Client: The target is a DNA-binding protein from Alphaproteobacteria, possibly just one domain of it. The binder is a nanobody, a single antibody domain. Here are the two chains.
Target sequence: MDIRDIFAQNIRRVRRQRGVSQEELASLANIDRTYVSALERSVYSASLDVVASIAKALDVEPHELLLKSRRN
Starting binder sequence: QVQLVESGGGLVQPGGSLRLSCAASGSGFSKAIVGWYRQAPGEQRESVASMFGPDDIEYADSVKGRFTISRDNAKNTVALQMNSLKPEDTAVYYCHALRANSYGYVQYWGQGTQVTVSS

Computed backbone of the complex, before any changes:
């Protein structure tokens, strides 16, 4: 599984657990909503700074967004 | 750099159709995520349609089943076919392109084209 896919899956999972829409996440992370959607679709590779901004917006540590799903 | 110019807006009655077109100039258009946003008076600009890949398209819920985005890379154009138009679709429509860069992304906007749906 590609790291972009792992990041996309974790953003989607954590965002939904927090009840946060893509638009709300974009606002919290100060990035464009289309870019959030692109990341969740594994279209682009995020910079470390973008990973950190999204993690802060979702109130998790950056490494949590880069760990493989625990469900097998 | 990418420059975007919209066309095809106008006045139409409810239930009618319009086709918007966006002509791109500059390099890199074929690699961009392209889409359409709209802004009604007193409202914030909202995403209407985005094309992330040939078979990977996202529409706003309010336009699903009525609007269709399409793209012609040979002509560097993107189009929005709008059917079954409603008064609530009245807005300025903006062509949008977004590309990743090393810091995040860069985006480009057209100047907008007015669509008015009124009886």
């Amino acid at each position: 599984m590609d790291i972009r896919d792992i990041f996309a899956q974790n953003i989607r999972r954590v965002r939904r657990q927090r009840g946060v829409s893509q638009e709300e996440l974009a606002s919290l992370a100060n990035i464009d909503r289309t870019y959030v959607s692109a990341l969740e679709r594994s279209v682009y590779s995020a910079s470390l700074d973008v990973v950190a901004s999204i993690a802060k917006a979702l109130d998790v540590e950056p490494h949590e967004l880069l760990l493989k799903s625990r469900r097998n | 750099q990418v420059q975007l110019v919209e066309s095809g807006g106008g006045l139409v009655q409810p239930g009618g159709s319009l086709r918007l077109s966006c002509a791109a100039s500059g390099s890199g258009f074929s690699k961009a995520i392209v889409g359409w946003y709209r802004q009604a008076p007193g409202e914030q600009r909202e995403s209407v349609a985005s094309m992330f890949g040939p078979d990977d398209i996202e529409y706003a819920d309010s336009v699903k089943g009525r609007f269709t985005i399409s793209r012609d890379n040979a002509k560097n154009t993107v189009a929005l076919q709008m059917n079954s138009l409603k008064p609530e679709d009245t807005a300025v429509y903006y062509c949008h392109a977004l590309r990743a860069n090393s810091y995040g992304y860069v985006q480009y906007w057209g100047q907008g084209t007015q669509v008015t749906v009124s009886s």
Where do they meet?

Consultant: On the target, the site combines helix residues (Gln22, Glu23, Arg33, Thr34, Tyr35, Ser37, Ala38, Arg41 and Val50) with loop residues (Asn30, Ile31, Asp32, Val43, Tyr44 and Ser47). Numbers simply count along each chain, so they are not a standard antibody scheme. In the binder, CDR1 places Ile33 against the target's Val43 and Tyr44. CDR2 sets Phe52 among Thr34, Ser37, Ala38, Arg41 and Val43, while Asp56 forms a salt bridge with Arg41, and Glu58 with both Arg33 and Arg41. CDR3 brings Leu98, Ala100 and Tyr105, and framework Tyr37 hydrogen-bonds to Asp32 and Thr34. Structures and binding effects alike are computed estimates, and only experiments could confirm them.

Client: Trial 1 makes two CDR3 substitutions: glutamine in place of Ala100, which packs on the target's Tyr44, and histidine in place of Tyr103, which grazes Ser47 and Val50. Which direction does the predicted affinity move?

Consultant: Nowhere; it is expected to stay put, and the working design remains the starting one. In the model, Gln100 still packs on Tyr44 and adds hydrogen bonds to Tyr35 and to the backbone of Ser45. His103 only grazes Ser47. The contacts don't show why the extra bonds bring no gain, and the pair can't be separated.

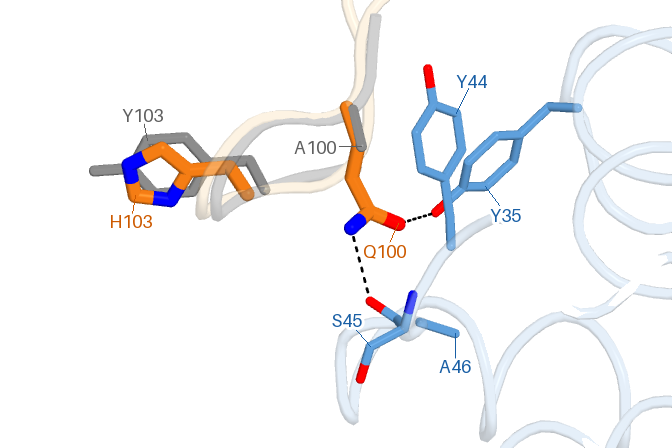
Glutamine in place of Ala100 and histidine in place of Tyr103, with old side chains in gray, new ones in orange and the target's Tyr35, Tyr44, Ser45 and Ala46 in blue. Here and below, any dashes link polar atoms that lie close in one sampled model; the text counts only contacts that most of the models share.

Client: Trial 2 stays in CDR3, with proline in place of Gly104 and phenylalanine in place of Tyr105. Gly104 lies lightly against the target's Tyr35 and Val50. Tyr105 packs on Ile31, Asp32 and Tyr35, and its side chain hydrogen-bonds to the backbone of Asp32. In what direction, if any, would this pair move binding?

Consultant: Downward, and by a large margin in the prediction, so the working design is unchanged. Neither new residue gets a placement that can be trusted. Phenylalanine keeps the ring but lacks the hydroxyl that tyrosine can use for hydrogen bonding, and proline is much stiffer than glycine. Either could plausibly do harm, and the trial doesn't say which does.

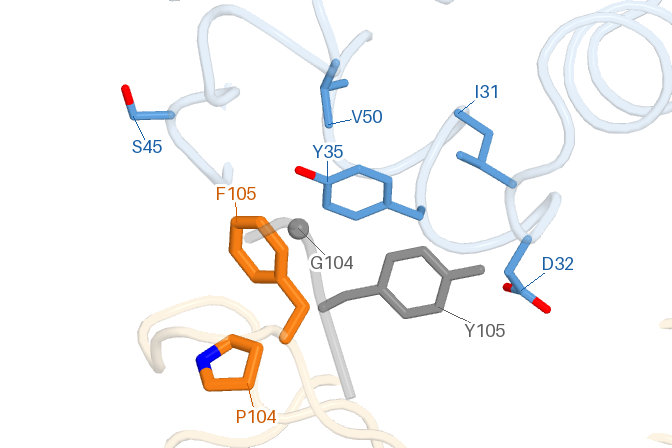
Phenylalanine in place of Tyr105 and proline in place of Gly104, laid onto the earlier design's pose, with the target's Ile31, Asp32, Tyr35, Ser45 and Val50.

Client: Trial 3 puts tryptophan in place of Ser102, a CDR3 residue that brushes the target's Ser47, and isoleucine in place of Tyr105, whose contacts are as before. What does that do to binding?

Consultant: It is predicted to weaken binding greatly, and the working design stays as it is. The model can't place Trp102 or Ile105 reliably. Isoleucine has neither ring nor hydroxyl, which may be part of the cost, but the bulky tryptophan arrives alongside it and could share the blame.

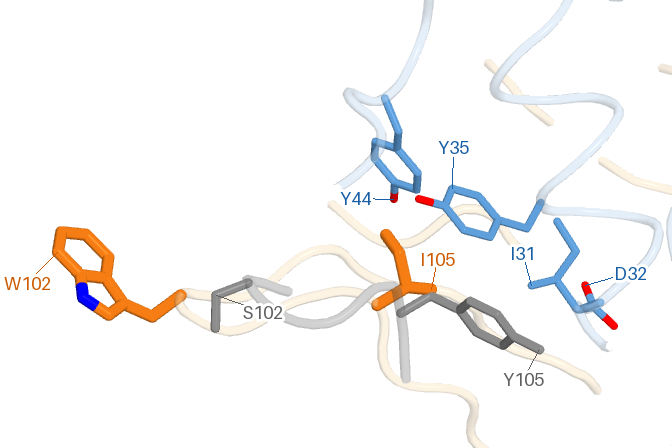
Isoleucine in place of Tyr105 and tryptophan in place of Ser102, with the target's Ile31, Asp32, Tyr35 and Tyr44.

Client: Trial 4 is a single substitution, threonine in place of Tyr103. The tyrosine makes only light contact with Ser47 and Val50. Summarise the consequence for the target.

Consultant: Unaltered binding, as far as the prediction can tell, so the substitution is not carried forward. The backbone of Thr103 now hydrogen-bonds to Ser47, the backbone of the binder's Lys31 does the same with Tyr44, and Gln107 packs on Asp32. The large tyrosine side chain was probably contributing little here, since losing it costs nothing visible.

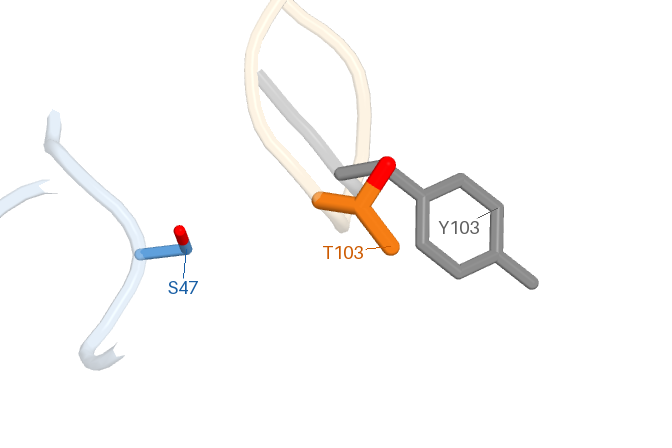
Threonine in place of Tyr103, with the target's Ser47.

Client: Trial 5 moves to CDR2, with glutamine in place of Phe52, the residue set among Thr34, Ser37, Ala38, Arg41 and Val43. How does this variant stack up against the working design?

Consultant: Far behind it on predicted binding, so Phe52 stays. Gln52 has no dependable position in the model. The likely reason is polarity: glutamine swaps a greasy aromatic ring for an amide in a spot that includes Ala38 and Val43.

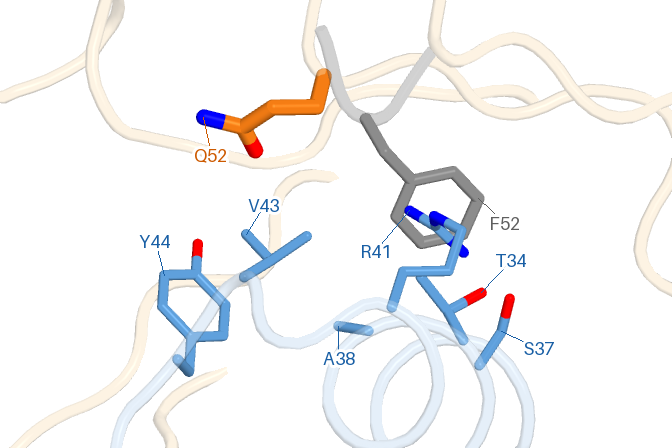
Glutamine in place of Phe52, with the target's Thr34, Ser37, Ala38, Arg41, Val43 and Tyr44.

Client: Trial 6 goes to the far end of CDR3, with tyrosine in place of Gln107. The glutamine has only a faint contact with the target's Asp32. Which way does the affinity go?

Consultant: Nowhere, by the prediction; it stays level and Gln107 is kept. Tyr107 touches Asp32 as faintly as glutamine did. Nearby, the binder's His96 gains a hydrogen bond to Asp32 while Tyr37 loses its own, so one bond may simply stand in for the other.

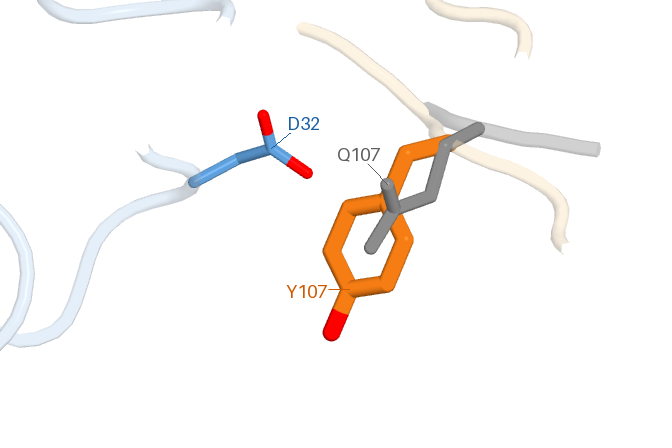
Tyrosine in place of Gln107, with the target's Asp32.

Client: Trial 7 combines leucine in place of Phe52 with aspartate in place of Gly104. The phenylalanine still has its five target neighbours, and the glycine its light touch on Tyr35 and Val50. In what direction, if any, does binding move?

Consultant: Downward, a plain loss in the prediction, and the working design holds. Neither Leu52 nor Asp104 can be placed with confidence. Leucine is greasy but smaller than phenylalanine and has no ring, so it may fill the spot less well. Aspartate brings a charge and extra bulk, and its share of the loss is unknown.

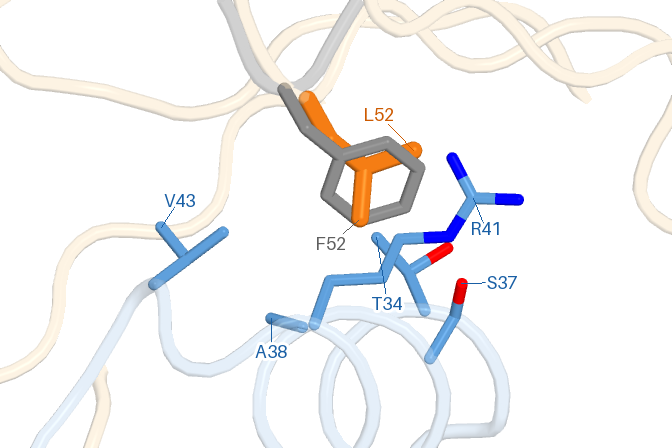
Leucine in place of Phe52, with the target's Thr34, Ser37, Ala38, Arg41 and Val43.

Client: Trial 8 pairs glutamine in place of Ser50, a CDR2 residue just reaching the target's Thr34, with aspartate in place of Tyr105, which still packs on Ile31, Asp32 and Tyr35 and bonds to the backbone of Asp32. What does the pair do to binding?

Consultant: It weakens it severely in the prediction, so neither is adopted. Both new residues lack a trustworthy placement. Asp105 would set a negative charge near the target's own Asp32, and like charges repel, which is a reasonable suspicion. The change at position 50 can't be cleared, though.

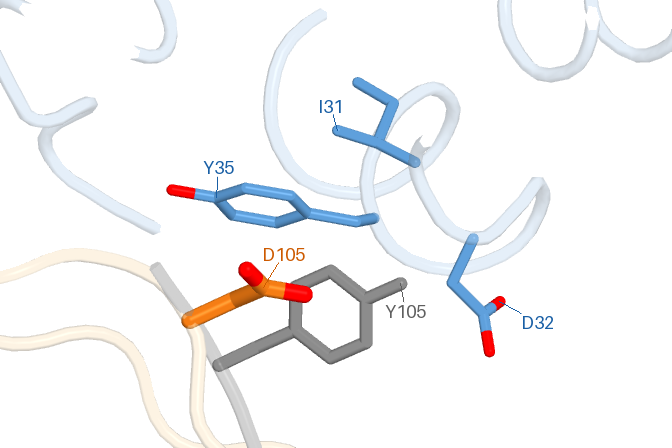
Aspartate in place of Tyr105, with the target's Ile31, Asp32 and Tyr35.

Client: Trial 9 turns to CDR1, with tryptophan in place of Ile33, which packs on the target's Val43 and Tyr44. Summarise the binding consequence.

Consultant: Strongly reduced binding, by the prediction, and isoleucine remains. The model finds no settled position for Trp33. Tryptophan is also greasy, so its much greater size is the likelier problem.

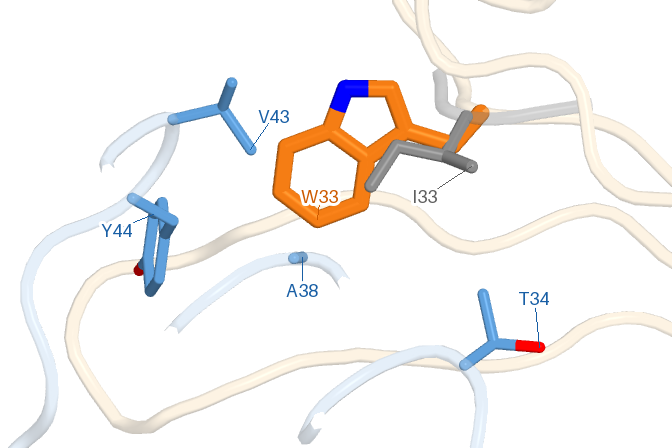
Tryptophan in place of Ile33, with the target's Thr34, Ala38, Val43 and Tyr44.

Client: Trial 10 returns to position 107 in CDR3, with histidine in place of Gln107 and its faint contact with Asp32. How does it compare with the working design?

Consultant: Ahead of it on predicted binding, a plain gain, so His107 is carried forward. His107 packs on Asp32 and hydrogen-bonds to it. His96 also gains a bond to Asp32 and Tyr37 loses one, but the same exchange accompanies Tyr107 without a gain. The direct contact is therefore the better explanation: histidine can carry a positive charge, which would suit an acidic partner.

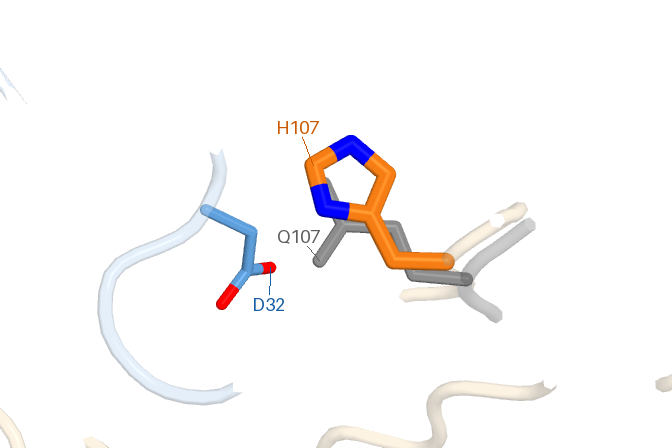
Histidine in place of Gln107, with the target's Asp32.

Client: Trial 11 builds on that design, with phenylalanine in place of Ala32 in CDR1 and threonine in place of Tyr103 in CDR3. Ala32 has no steady contact with the target, and Tyr103 still only grazes Ser47 and Val50. Which direction does the affinity move?

Consultant: Upward, a plain gain in the prediction, and both substitutions join the working design. The backbone of Thr103 hydrogen-bonds to Ser47. Phe32 still has no steady target contact, and Leu98 stops packing on Thr34 and Tyr44, so the contacts don't explain the gain. Thr103 alone was level in the earlier background, which hints that Phe32 or the combination matters, but no trial isolates Phe32.

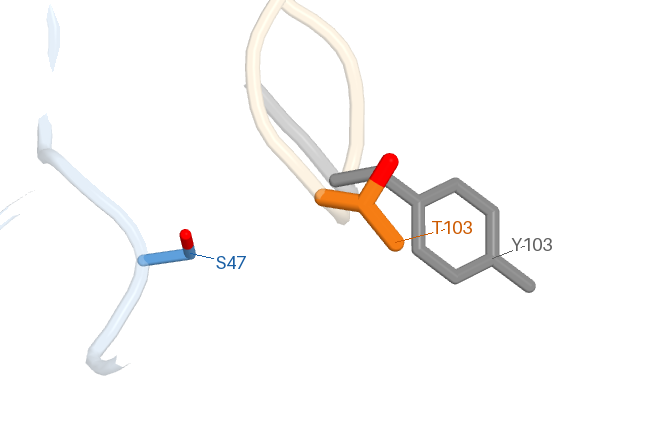
Threonine in place of Tyr103, with the target's Ser47.

Client: Trial 12 puts valine in place of both Arg99 and Gly104 in CDR3. Arg99 skims the target's Tyr44, and in the current design the backbone of Gly104 hydrogen-bonds to Tyr35. In what direction, if any, would the two valines move binding?

Consultant: Downward, with a large predicted loss, so both original residues stay. Neither valine has a reliable pose. Valine is bulkier and less flexible than glycine, which could disturb the loop at 104, but the lost arginine may matter just as much.

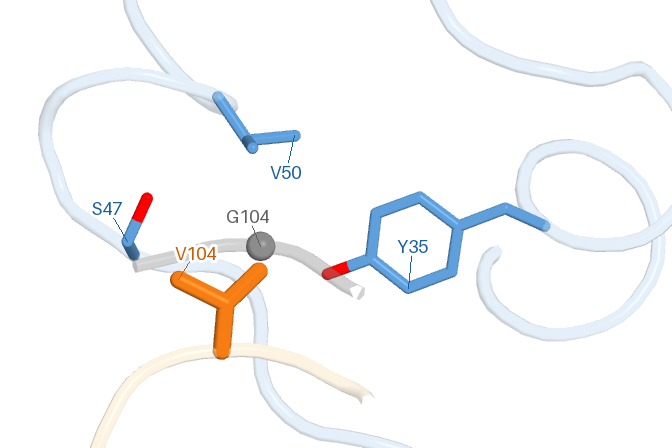
Valine in place of Gly104, with the target's Tyr35, Ser47 and Val50.

Client: Trial 13 places methionine in place of Ile33 in CDR1. In the current design, the isoleucine packs on Tyr44. What does methionine do to binding?

Consultant: It is expected to weaken it plainly, so Ile33 is retained. Met33 actually reaches more of the target, packing on Ala38, Val43 and Tyr44, while Phe52 gives up its contact with Val43. Perhaps the longer side chain intrudes on space that Phe52 uses; a wider reach is evidently no guarantee of a better predicted fit.

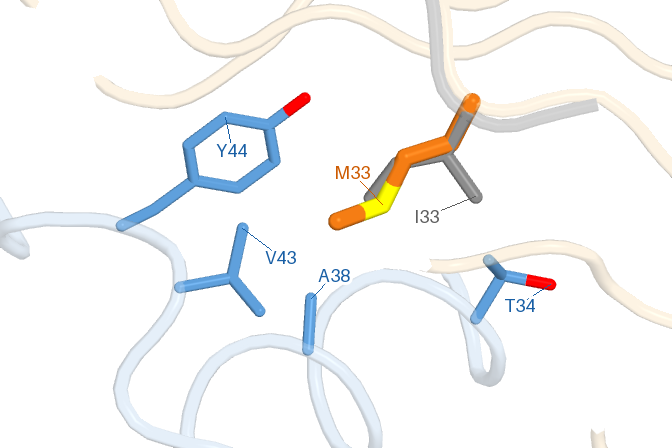
Methionine in place of Ile33, with the target's Thr34, Ala38, Val43 and Tyr44.

Client: Trial 14 makes one substitution in CDR3, asparagine in place of Tyr105, which packs on Ile31, Asp32 and Tyr35 and hydrogen-bonds to the backbone of Asp32. Summarise the consequence for the target.

Consultant: Greatly reduced binding in the prediction, and the tyrosine stays. Asn105 has no clear position. With nothing else altered, the loss belongs to this position. Asparagine is polar but small and has no ring, so it probably can't replace the tyrosine's packing.

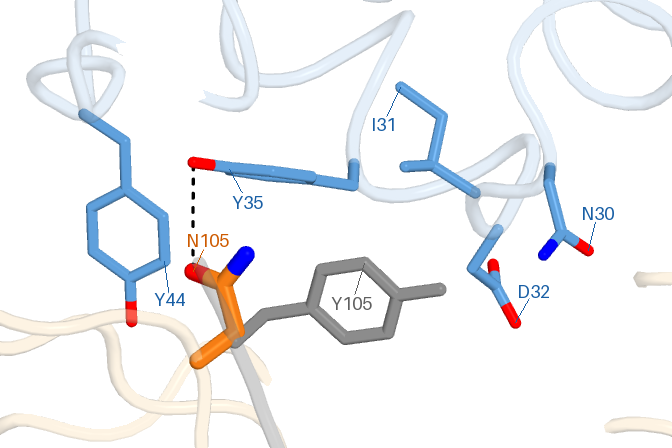
Asparagine in place of Tyr105, with the target's Asn30, Ile31, Asp32, Tyr35 and Tyr44.

Client: Trial 15 tests asparagine in place of Arg99, the CDR3 residue that skims Tyr44. How does it stack up against the working design?

Consultant: Far behind it, by the prediction, so Arg99 is kept. Yet the modelled contacts look richer: Asn99 hydrogen-bonds to Tyr44, Leu98 packs on Thr34 and Tyr44, and Ala100 packs on Tyr35. The one listed loss is the backbone bond from Thr103 to Ser47. That seems too little to account for such a drop, so the cause stays open.

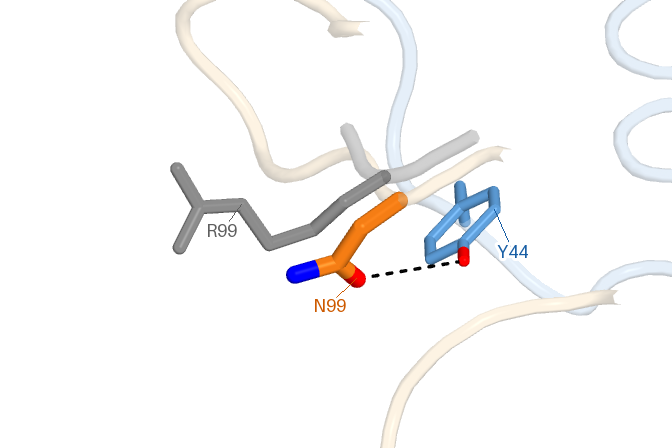
Asparagine in place of Arg99, with the target's Tyr44.

Client: Trial 16 pairs tyrosine in place of Phe52, which sits among Thr34, Ser37, Ala38, Arg41 and Val43, with glutamine in place of His107, which packs on and bonds to Asp32. Which direction does the affinity take?

Consultant: Downward, and far, in the prediction; the working design keeps both residues. Tyr52 holds all five neighbours and adds a hydrogen bond to Ser37. Gln107 falls back to a faint touch on Asp32, and His96 loses its bond there. Tyr37 also loses its bond to the backbone of Thr34, and framework Ser47 its packing on the target's Arg33, while the backbone of Leu98 gains a bond to Tyr44. Giving up His107 is a likely part of the cost, but the share due to Tyr52 is unresolved.

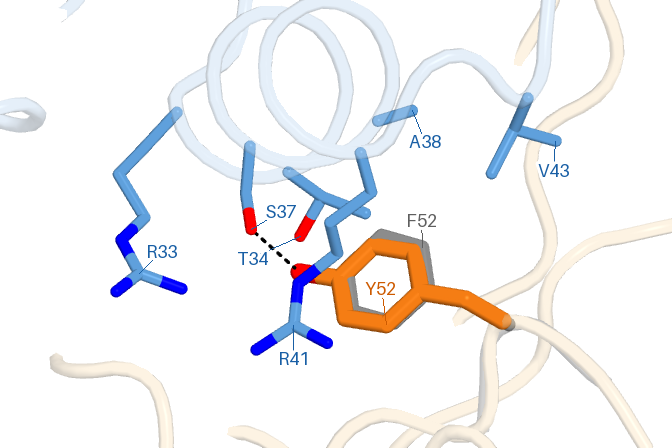
Tyrosine in place of Phe52, with the target's Arg33, Thr34, Ser37, Ala38, Arg41 and Val43.

Client: Trial 17 places tyrosine in place of Ser50 in CDR2, where the serine just reaches Thr34. In what direction, if any, does binding move?

Consultant: Downward, a plain predicted loss, so Ser50 remains. Tyr50 does pack on Thr34, and the backbones of Lys31 and Leu98 gain bonds to Tyr44, which Leu98 also packs on. Against that, Glu58 loses its bond to Ser37, Tyr37 its bond to the backbone of Thr34, and the binder's Ser47 its packing on Arg33. The bulky side chain may be crowding its neighbours out of place.

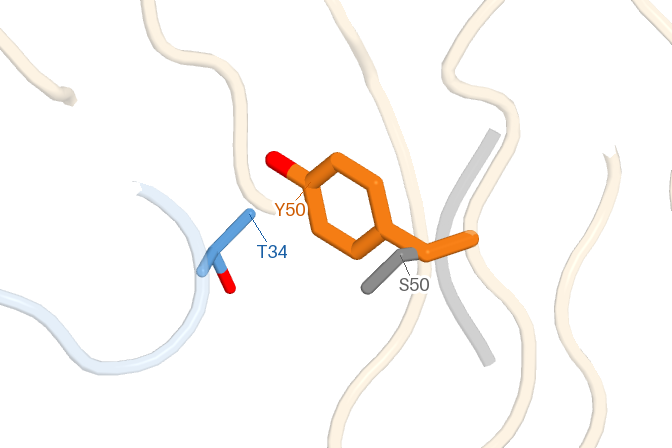
Tyrosine in place of Ser50, with the target's Thr34.

Client: Trial 18 puts threonine in place of Ser50, with the same slight contact with Thr34 at stake. What does it do to binding?

Consultant: It weakens binding in the prediction, again plainly, and serine is kept. Thr50 touches Thr34 no more than serine did, while Phe52 loses its packing on Thr34. Even a little extra bulk may be unwelcome here.

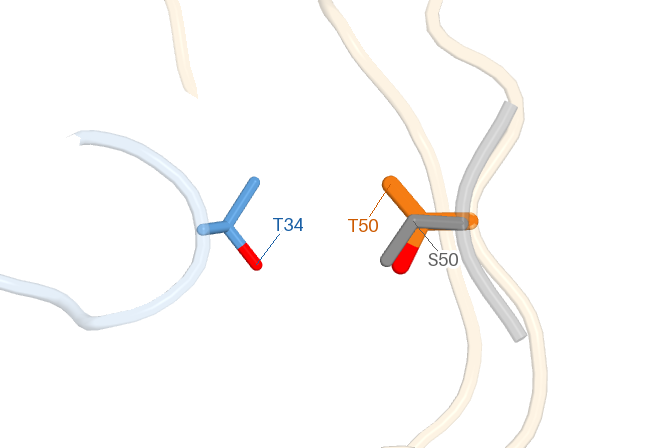
Threonine in place of Ser50, with the target's Thr34.

Client: Which design stands at the end, and how does it compare with the start?

Consultant: The best is the one from trial 11, carrying Phe32, Thr103 and His107. It is predicted to bind far better than the starting design.
Final binder sequence: QVQLVESGGGLVQPGGSLRLSCAASGSGFSKFIVGWYRQAPGEQRESVASMFGPDDIEYADSVKGRFTISRDNAKNTVALQMNSLKPEDTAVYYCHALRANSTGYVHYWGQGTQVTVSS

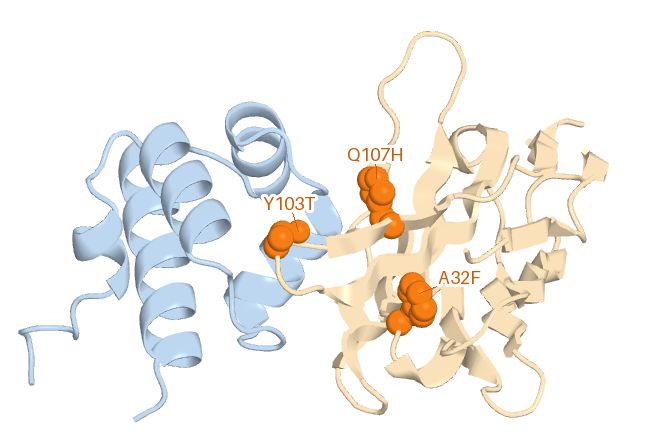
The whole final complex, with the target in pale blue, the binder in pale orange and the side chains that differ from the start as orange spheres.

Client: What, then, does this target want from a binder?

Consultant: The predictions favor a tyrosine at 105, packed on Ile31, Asp32 and Tyr35 and bonded to the backbone of Asp32. All four replacements lose heavily, though only asparagine is tested alone. At 52 they favor a large, greasy aromatic among Thr34, Ser37, Ala38, Arg41 and Val43. Glutamine alone fails badly there, while leucine and tyrosine fall behind only in company with other changes.

At 33, a mid-sized, branched isoleucine against Tyr44 does better than methionine or tryptophan. At 50, small serine does better than threonine or tyrosine, so added bulk is best avoided. At 107, histidine suits acidic Asp32 better than glutamine, and tyrosine there brings no gain over glutamine.

Arg99 is worth keeping even though its contacts don't say why. Gly104 probably is too, although proline, aspartate and valine are each tried only alongside another change. Position 103 looks tolerant, and Phe32 is promising but unisolated. Asp56 and Glu58 offer the negative charge that Arg33 and Arg41 should welcome; no trial alters them, so keeping them is the cautious choice.

The broader lesson is that more contacts don't ensure stronger predicted binding. Met33, Tyr50 and Asn99 all gain some and still fall behind.